The target was a cupin domain-containing protein from Streptomyces, or possibly one domain of it: MLVTEFSTEVVAASERFALWQGATEQSHMRNRLRSNDHNDFRARMRGLDLGEVQVSALAYPHLKIVRTAKLIRQSDPEVYQINFFLGGQGIVSLDRRDTTLSSGDFMVMDSSCPFQGDVLADPGRWSHVTVQCPRGLLPLPEKAAQHLLAVPISGRQAWAGCLLAG

The starting design was a 76-residue minibinder: SFSVSLLKKAMSSDPDDIEETALAMAIFVKLGKALEDDDVSKEEIKELYEEGKKEYEEFAEEHGLDPEKAKKLFGS

The site combined a largely hydrophobic stretch of target strands, including Leu48, Val55, Ile82, Phe84 and Val131, with loops bearing Leu50, Glu52, Trp126 and Leu137 to Leu140. The binder laid its second helix across this surface, while its third and fourth helices met the target's N-terminus and loops. All structures and outcomes here were computed rather than measured, with each effect judged from how a predicted interface was rated. Each candidate carried one or more swaps and was compared with the template, the best design up to that point.

## Candidate 1: Phe28Glu

Phe28Glu sharply decreased predicted affinity. In the template, Phe28 projected from the binder's second helix against target Leu50, Val53, Val55 and Val131. With glutamate there, the binder could not be placed reliably, probably because burying a carboxylate among hydrocarbon side chains strips it of water and offers no polar partner in return.

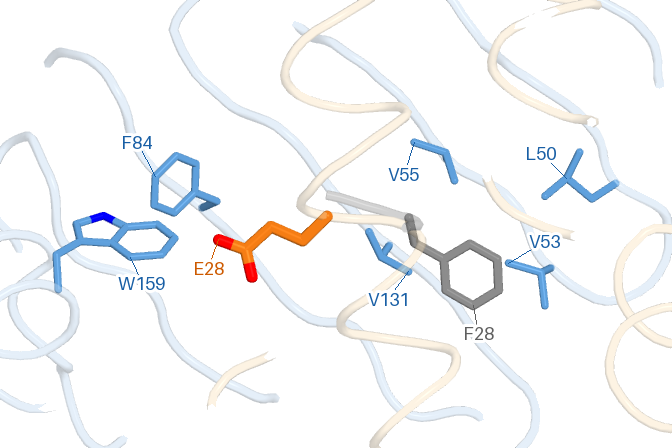
Phe28Glu is overlaid on the template's pose near target Leu50, Val53, Val55 and Val131, with the old side chain gray, the new one orange and target residues blue. The close-ups each come from a single predicted structure, whose polar contacts are dashed; the description keeps to bonds found in a majority of the models.

## Candidate 2: Gly32Arg/Glu36Arg

Computed binding went far down with Gly32Arg/Glu36Arg. On the second helix, Gly32 had grazed target Val55, Ala57 and Val129, while Glu36 had rested against target Leu86, Trp126 and Val129. No dependable complex emerged. Long, charged side chains may have crowded this close approach, although neither swap could be blamed alone.

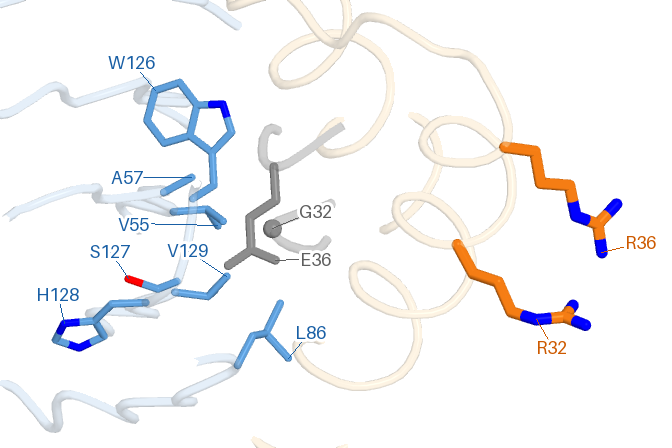
Gly32Arg/Glu36Arg is overlaid on the template's pose beside target Val55, Ala57, Leu86, Trp126 and Val129.

## Candidate 3: Lys72Arg

Lys72Arg increased predicted affinity. The lysine, on the fourth helix, had lain against target Glu52 and Leu137. Arginine kept those contacts and added a salt bridge to Glu52, suggesting that its longer reach and broad guanidinium group suited the carboxylate better. Although binder Glu36 lost touch with target Val129, this candidate became the template.

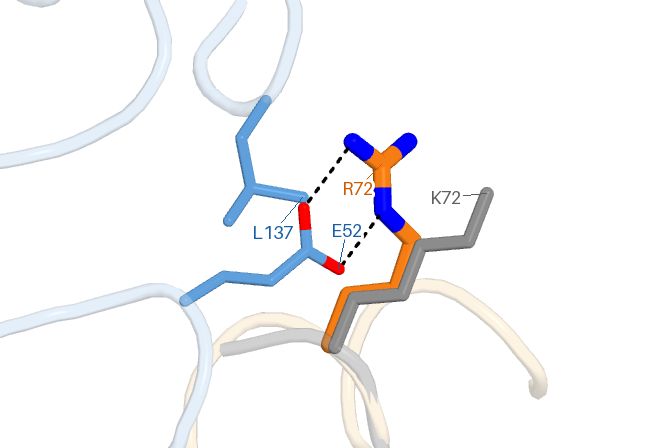
Lys72Arg is shown with target Glu52 and Leu137.

## Candidate 4: Glu20Arg/Lys42Tyr

With Glu20Arg/Lys42Tyr, computed binding went down. Arg20 on the second helix still met target Pro139, and Tyr42 on the third added target Met1 to the existing Val3 contact. However, the binder shifted, gaining contacts through its Thr21 while losing others, including that of its Leu31 with target Leu48. The rearrangement may have cost more than it gained.

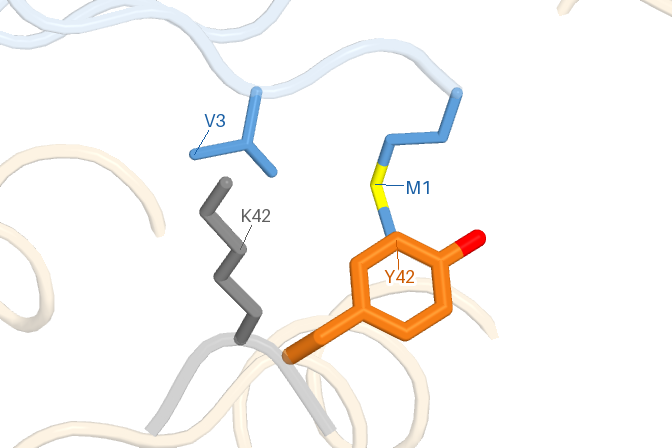
Lys42Tyr is shown beside target Met1 and Val3.

## Candidate 5: Lys69Arg/Leu73Ala

The fourth-helix pair Lys69Arg/Leu73Ala decreased predicted affinity. Arg69 lay against target Leu137 and Pro139 but lacked the lysine's hydrogen bond to the Leu137 backbone. Ala73 only skimmed the surface, whereas leucine had nestled against target Leu137 and Leu138. Either the missing bond or the reduced hydrophobic packing could have been responsible.

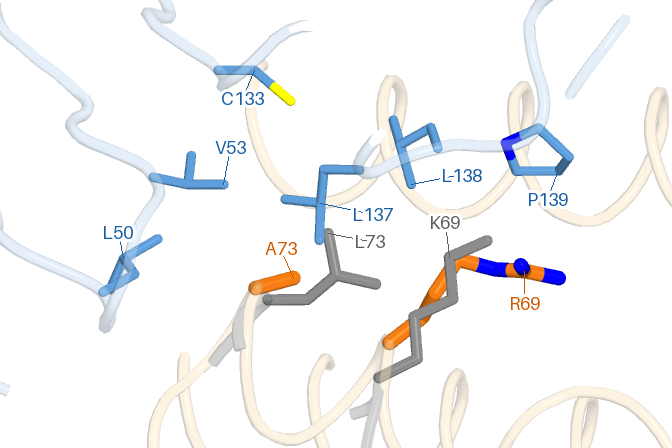
Lys69Arg/Leu73Ala is shown with target Leu50, Val53, Leu137, Leu138 and Pro139.

## Candidate 6: Phe28Leu

Phe28Leu sent computed binding steeply down. Leucine retained target Val53 and Val131 but no longer reached Leu50 or Val55, and binder Leu73 parted from target Leu138. In this template, hydrophobic character alone seemed insufficient, and the larger aromatic ring probably filled the space better.

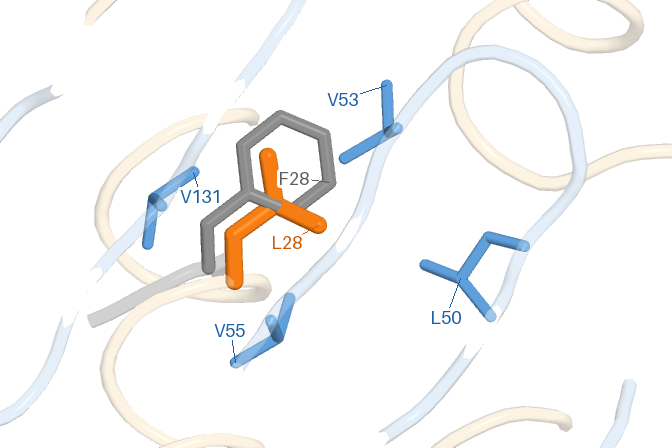
Phe28Leu is shown among target Leu50, Val53, Val55 and Val131.

## Candidate 7: Phe74Tyr

Predicted affinity decreased greatly with Phe74Tyr. Phe74, on the fourth helix, had only brushed target Leu50, yet adding a hydroxyl left the binder without a reliable placement. So slight a contact did not explain the result, though the polar group might have disturbed the binder's own packing.

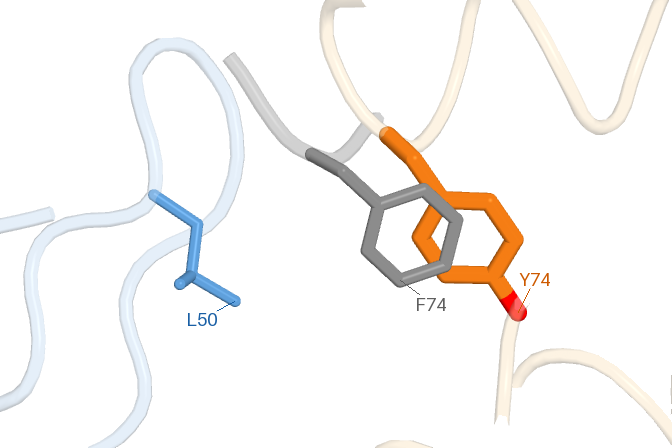
Phe74Tyr is shown next to target Leu50.

## Candidate 8: Asp17Gln/Tyr49Phe

Asp17Gln/Tyr49Phe brought computed binding down. On the second helix, Gln17 gave up the aspartate's contact with target Pro139. On the third, Phe49 met target Met1 and Leu50 as tyrosine had. The binder also moved, separating its Glu20 from target Pro139 and its Leu73 from target Leu138, so a looser hold on that loop was a plausible cause.

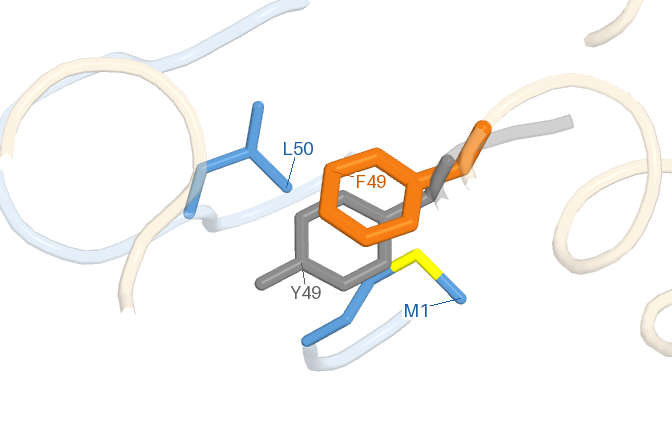
Tyr49Phe is shown with target Met1 and Leu50.

## Candidate 9: Gly32Glu

Gly32Glu caused a large decrease in predicted affinity. Glycine had sat just within reach of target Val55 and Val129, and its replacement yielded no trustworthy complex. Together with the earlier candidate containing Gly32Arg, this suggested that the helix had little room here for a long side chain of either charge.

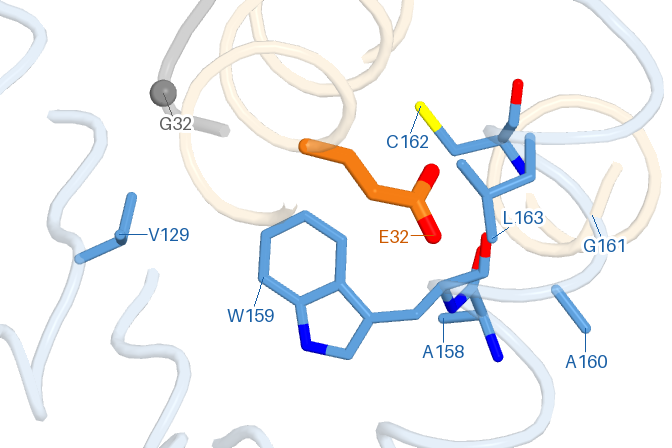
Gly32Glu is overlaid on the template's pose near target Val129 and Ala158 to Leu163.

## Candidate 10: Asp37Glu/Lys69Ala

Computed binding went down markedly with Asp37Glu/Lys69Ala. Loop residue 37, previously at the fringe of target Arg46, gained a backbone hydrogen bond to it, but binder Asp38 lost its salt bridge to that arginine as the pose changed. Ala69 lost both the hydrogen bond and the packing with target Leu137. This again hinted that Lys69 mattered, without isolating its effect.

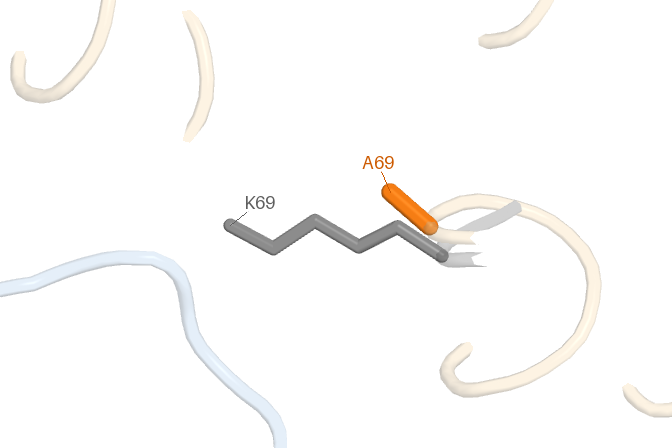
Lys69Ala is shown with the old binder laid onto the new pose and no target residue near enough to draw.

## Candidate 11: Met11Gln

Predicted affinity increased with Met11Gln. Methionine, in the loop after the first helix, had leaned on target Leu140 and Ala144, whereas glutamine made only glancing contacts. The binder settled differently, bringing its Ile18 against target Leu163 and Leu164 and its Ala22 against target Trp159. The benefit probably came from this new hydrophobic packing along the second helix. The swap joined Lys72Arg in the template.

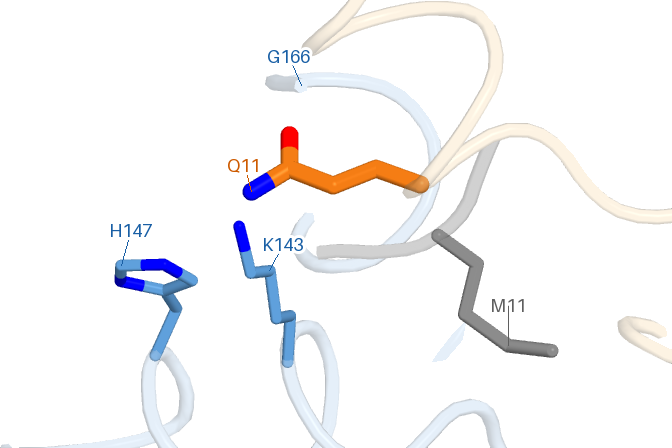
Met11Gln is shown near target Lys143, His147 and Gly166, with the old binder laid onto the new pose.

## Candidate 12: Leu23Lys/Leu35Gly

Leu23Lys/Leu35Gly, both on the second helix, drove computed binding far down. Leu23 had touched target Arg156, but lysine did not, perhaps because like charges repel. Gly35 preserved the backbone hydrogen bond to target Arg46 while surrendering the leucine's packing against target Arg46 to Leu48, Val55 and Ser56. Glycine also tends to destabilize helices, and in the altered pose binder Ile18 left target Leu163 and Leu164.

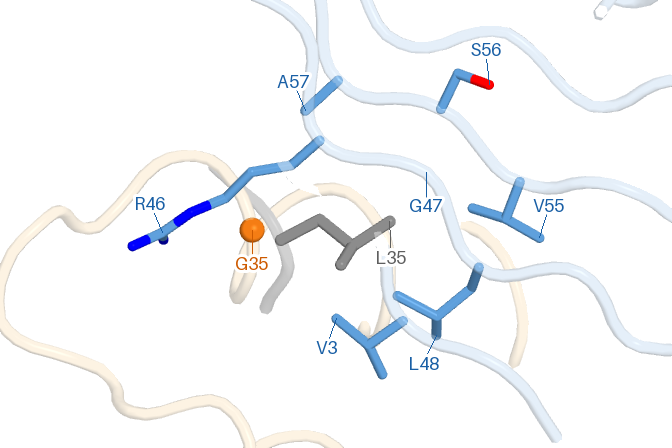
Leu35Gly is shown with target Arg46, Gly47, Leu48, Val55 and Ser56.

## Candidate 13: Phe28Leu/Lys42Glu

Phe28Leu/Lys42Glu left predicted affinity about unchanged, and the template was retained. Leu28 lost target Leu50 but this time held Val55 as well as Val53 and Val131 in a shifted pose. Glu42 touched target Val3 as lysine had. The contrast with Phe28Leu alone could have reflected Lys42Glu or the Met11Gln now in the template, so the cost of leucine appeared to depend on context.

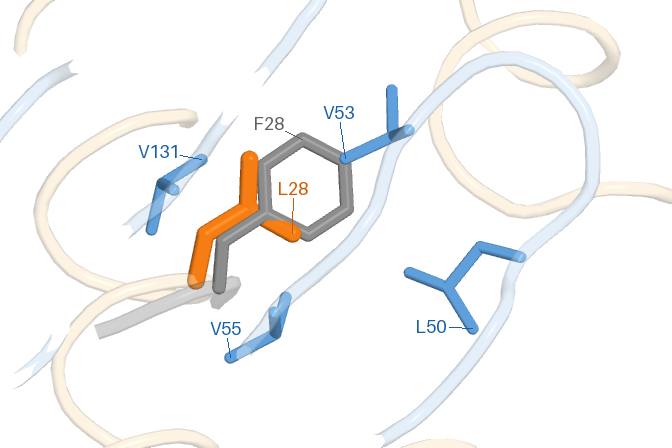
Phe28Leu is shown against target Leu50, Val53, Val55 and Val131.

## Candidate 14: Leu6Glu/Glu36Ala

Computed binding went up with Leu6Glu/Glu36Ala. Position 6, on the first helix, had no lasting target contact before or after. Ala36 relinquished target Leu86 and Val129 but stayed against Trp126 and gained a backbone hydrogen bond to it. Binder Val29 and Lys33 also picked up target Phe106 and Phe84, respectively, while some other contacts lapsed. A small, helix-favoring alanine may have seated better than glutamate on this nonpolar patch, but the swaps were not tested separately. Both entered the template.

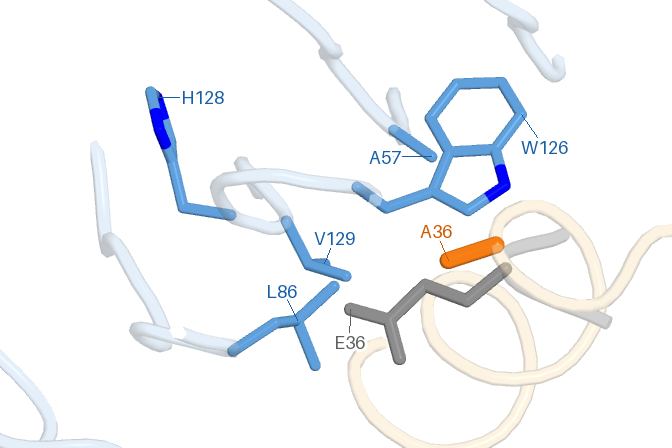
Glu36Ala is shown with target Ala57, Leu86, Trp126, His128 and Val129.

## Candidate 15: Lys42Arg/Phe74His

Lys42Arg/Phe74His decreased predicted affinity. Arg42 kept the contact with target Val3 and added a hydrogen bond to its backbone, while His74, like phenylalanine, scarcely reached target Leu50. Contacts elsewhere were both gained and lost, giving no clear explanation. In light of Phe74Tyr, a more polar ring at position 74 was a reasonable suspect.

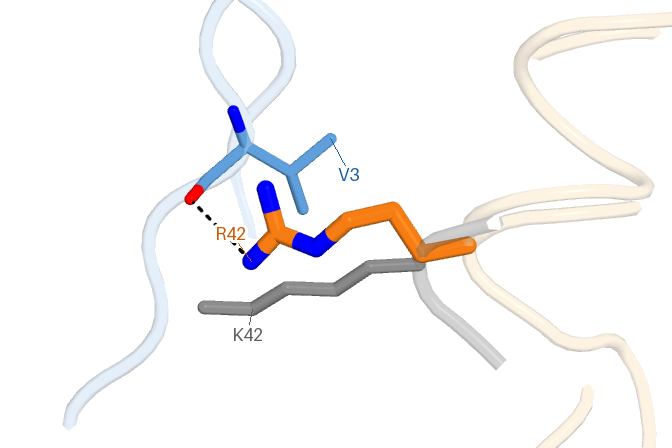
Lys42Arg is shown beside target Val3.

## Candidate 16: Leu35Glu/Arg72Leu

A steep decrease in predicted affinity followed Leu35Glu/Arg72Leu. Glu35 retained most of the leucine's contacts and added a hydrogen bond to the backbone of target Leu48, but placed a charge beside target Val55. Leu72 stayed on target Leu137 and lost the salt bridge to Glu52. Partly burying one charge and removing the partner of another could both have contributed.

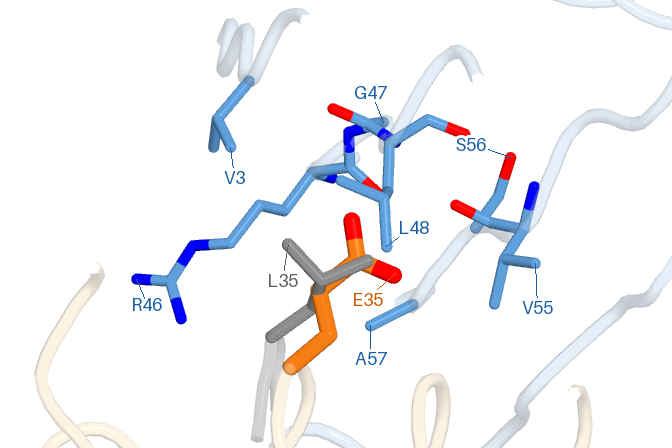
Leu35Glu is shown among target Arg46, Gly47, Leu48, Val55 and Ser56.

## Candidate 17: Ala10Leu/Val29Ile

Computed binding held roughly level with Ala10Leu/Val29Ile. On the first helix, Leu10 reached target Leu164 and Ala165, where alanine had made no consistent contact. On the second, Ile29 met target Phe84 and Phe106 just as valine had. Binder Glu55 also formed a salt bridge with target Arg156, but the added contacts brought no evident benefit, and neither swap was kept.

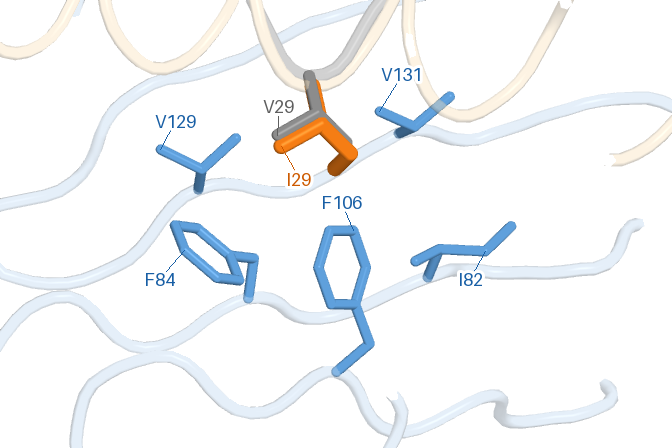
Val29Ile is shown with target Ile82, Phe84, Phe106, Val129 and Val131.

## Candidate 18: Ala10Leu/Met25Ile

Ala10Leu/Met25Ile made little difference to predicted affinity, so the template stood. Leu10 now found target Ala144, a change of partner suggesting that the first helix had no fixed berth. On the second helix, Ile25 kept target Ile82 but lost the methionine's contact with Trp159. New contacts from binder Phe2 and Lys9 may have offset that loss.

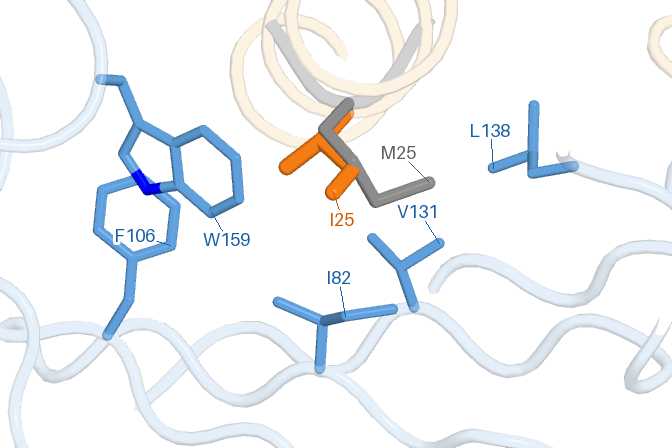
Met25Ile is shown near target Ile82, Phe106, Val131, Leu138 and Trp159.

## The final design

The best design overall was candidate 14: SFSVSELKKAQSSDPDDIEETALAMAIFVKLGKALADDDVSKEEIKELYEEGKKEYEEFAEEHGLDPEKAKRLFGS

It carried Leu6Glu/Met11Gln/Glu36Ala/Lys72Arg. Its predicted affinity was far above that of the starting design, and its interface was modelled with confidence.

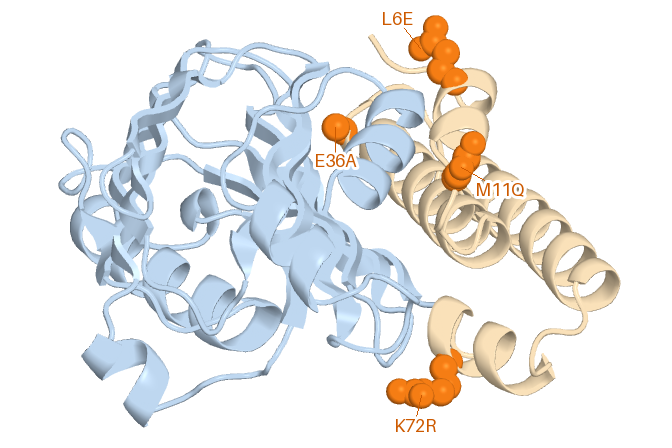
The final complex is shown with the target pale blue, the binder pale orange and the side chains of Leu6Glu/Met11Gln/Glu36Ala/Lys72Arg as orange spheres.

## What the target favored

The predictions favored a second helix with a closely fitted hydrophobic face. Binder Phe28 lay among target Leu50, Val53, Val55 and Val131, and binder Leu35 spanned target Arg46 and Val55. Binder Ile18, Met25 and Val29 extended that face toward target Leu163, Trp159 and Phe106. Small residues suited the far end of the helix, with glycine at 32 and probably alanine at 36, while polar glutamine was preferred to methionine at loop position 11.

At the rim, the predictions favored arginine at binder position 72, paired with target Glu52. Evidence from double swaps also supported keeping binder Lys69 and Leu73 against the target loop around Leu137. The changes to avoid were charge at binder positions 28 and 32, a more polar ring at 74 and, less certainly, glycine or glutamate at 35. Leucine at 28 was risky, being tolerated in only one setting. Extra contacts alone did not ensure higher predicted affinity, which seemed to depend on how the whole binder settled onto the site.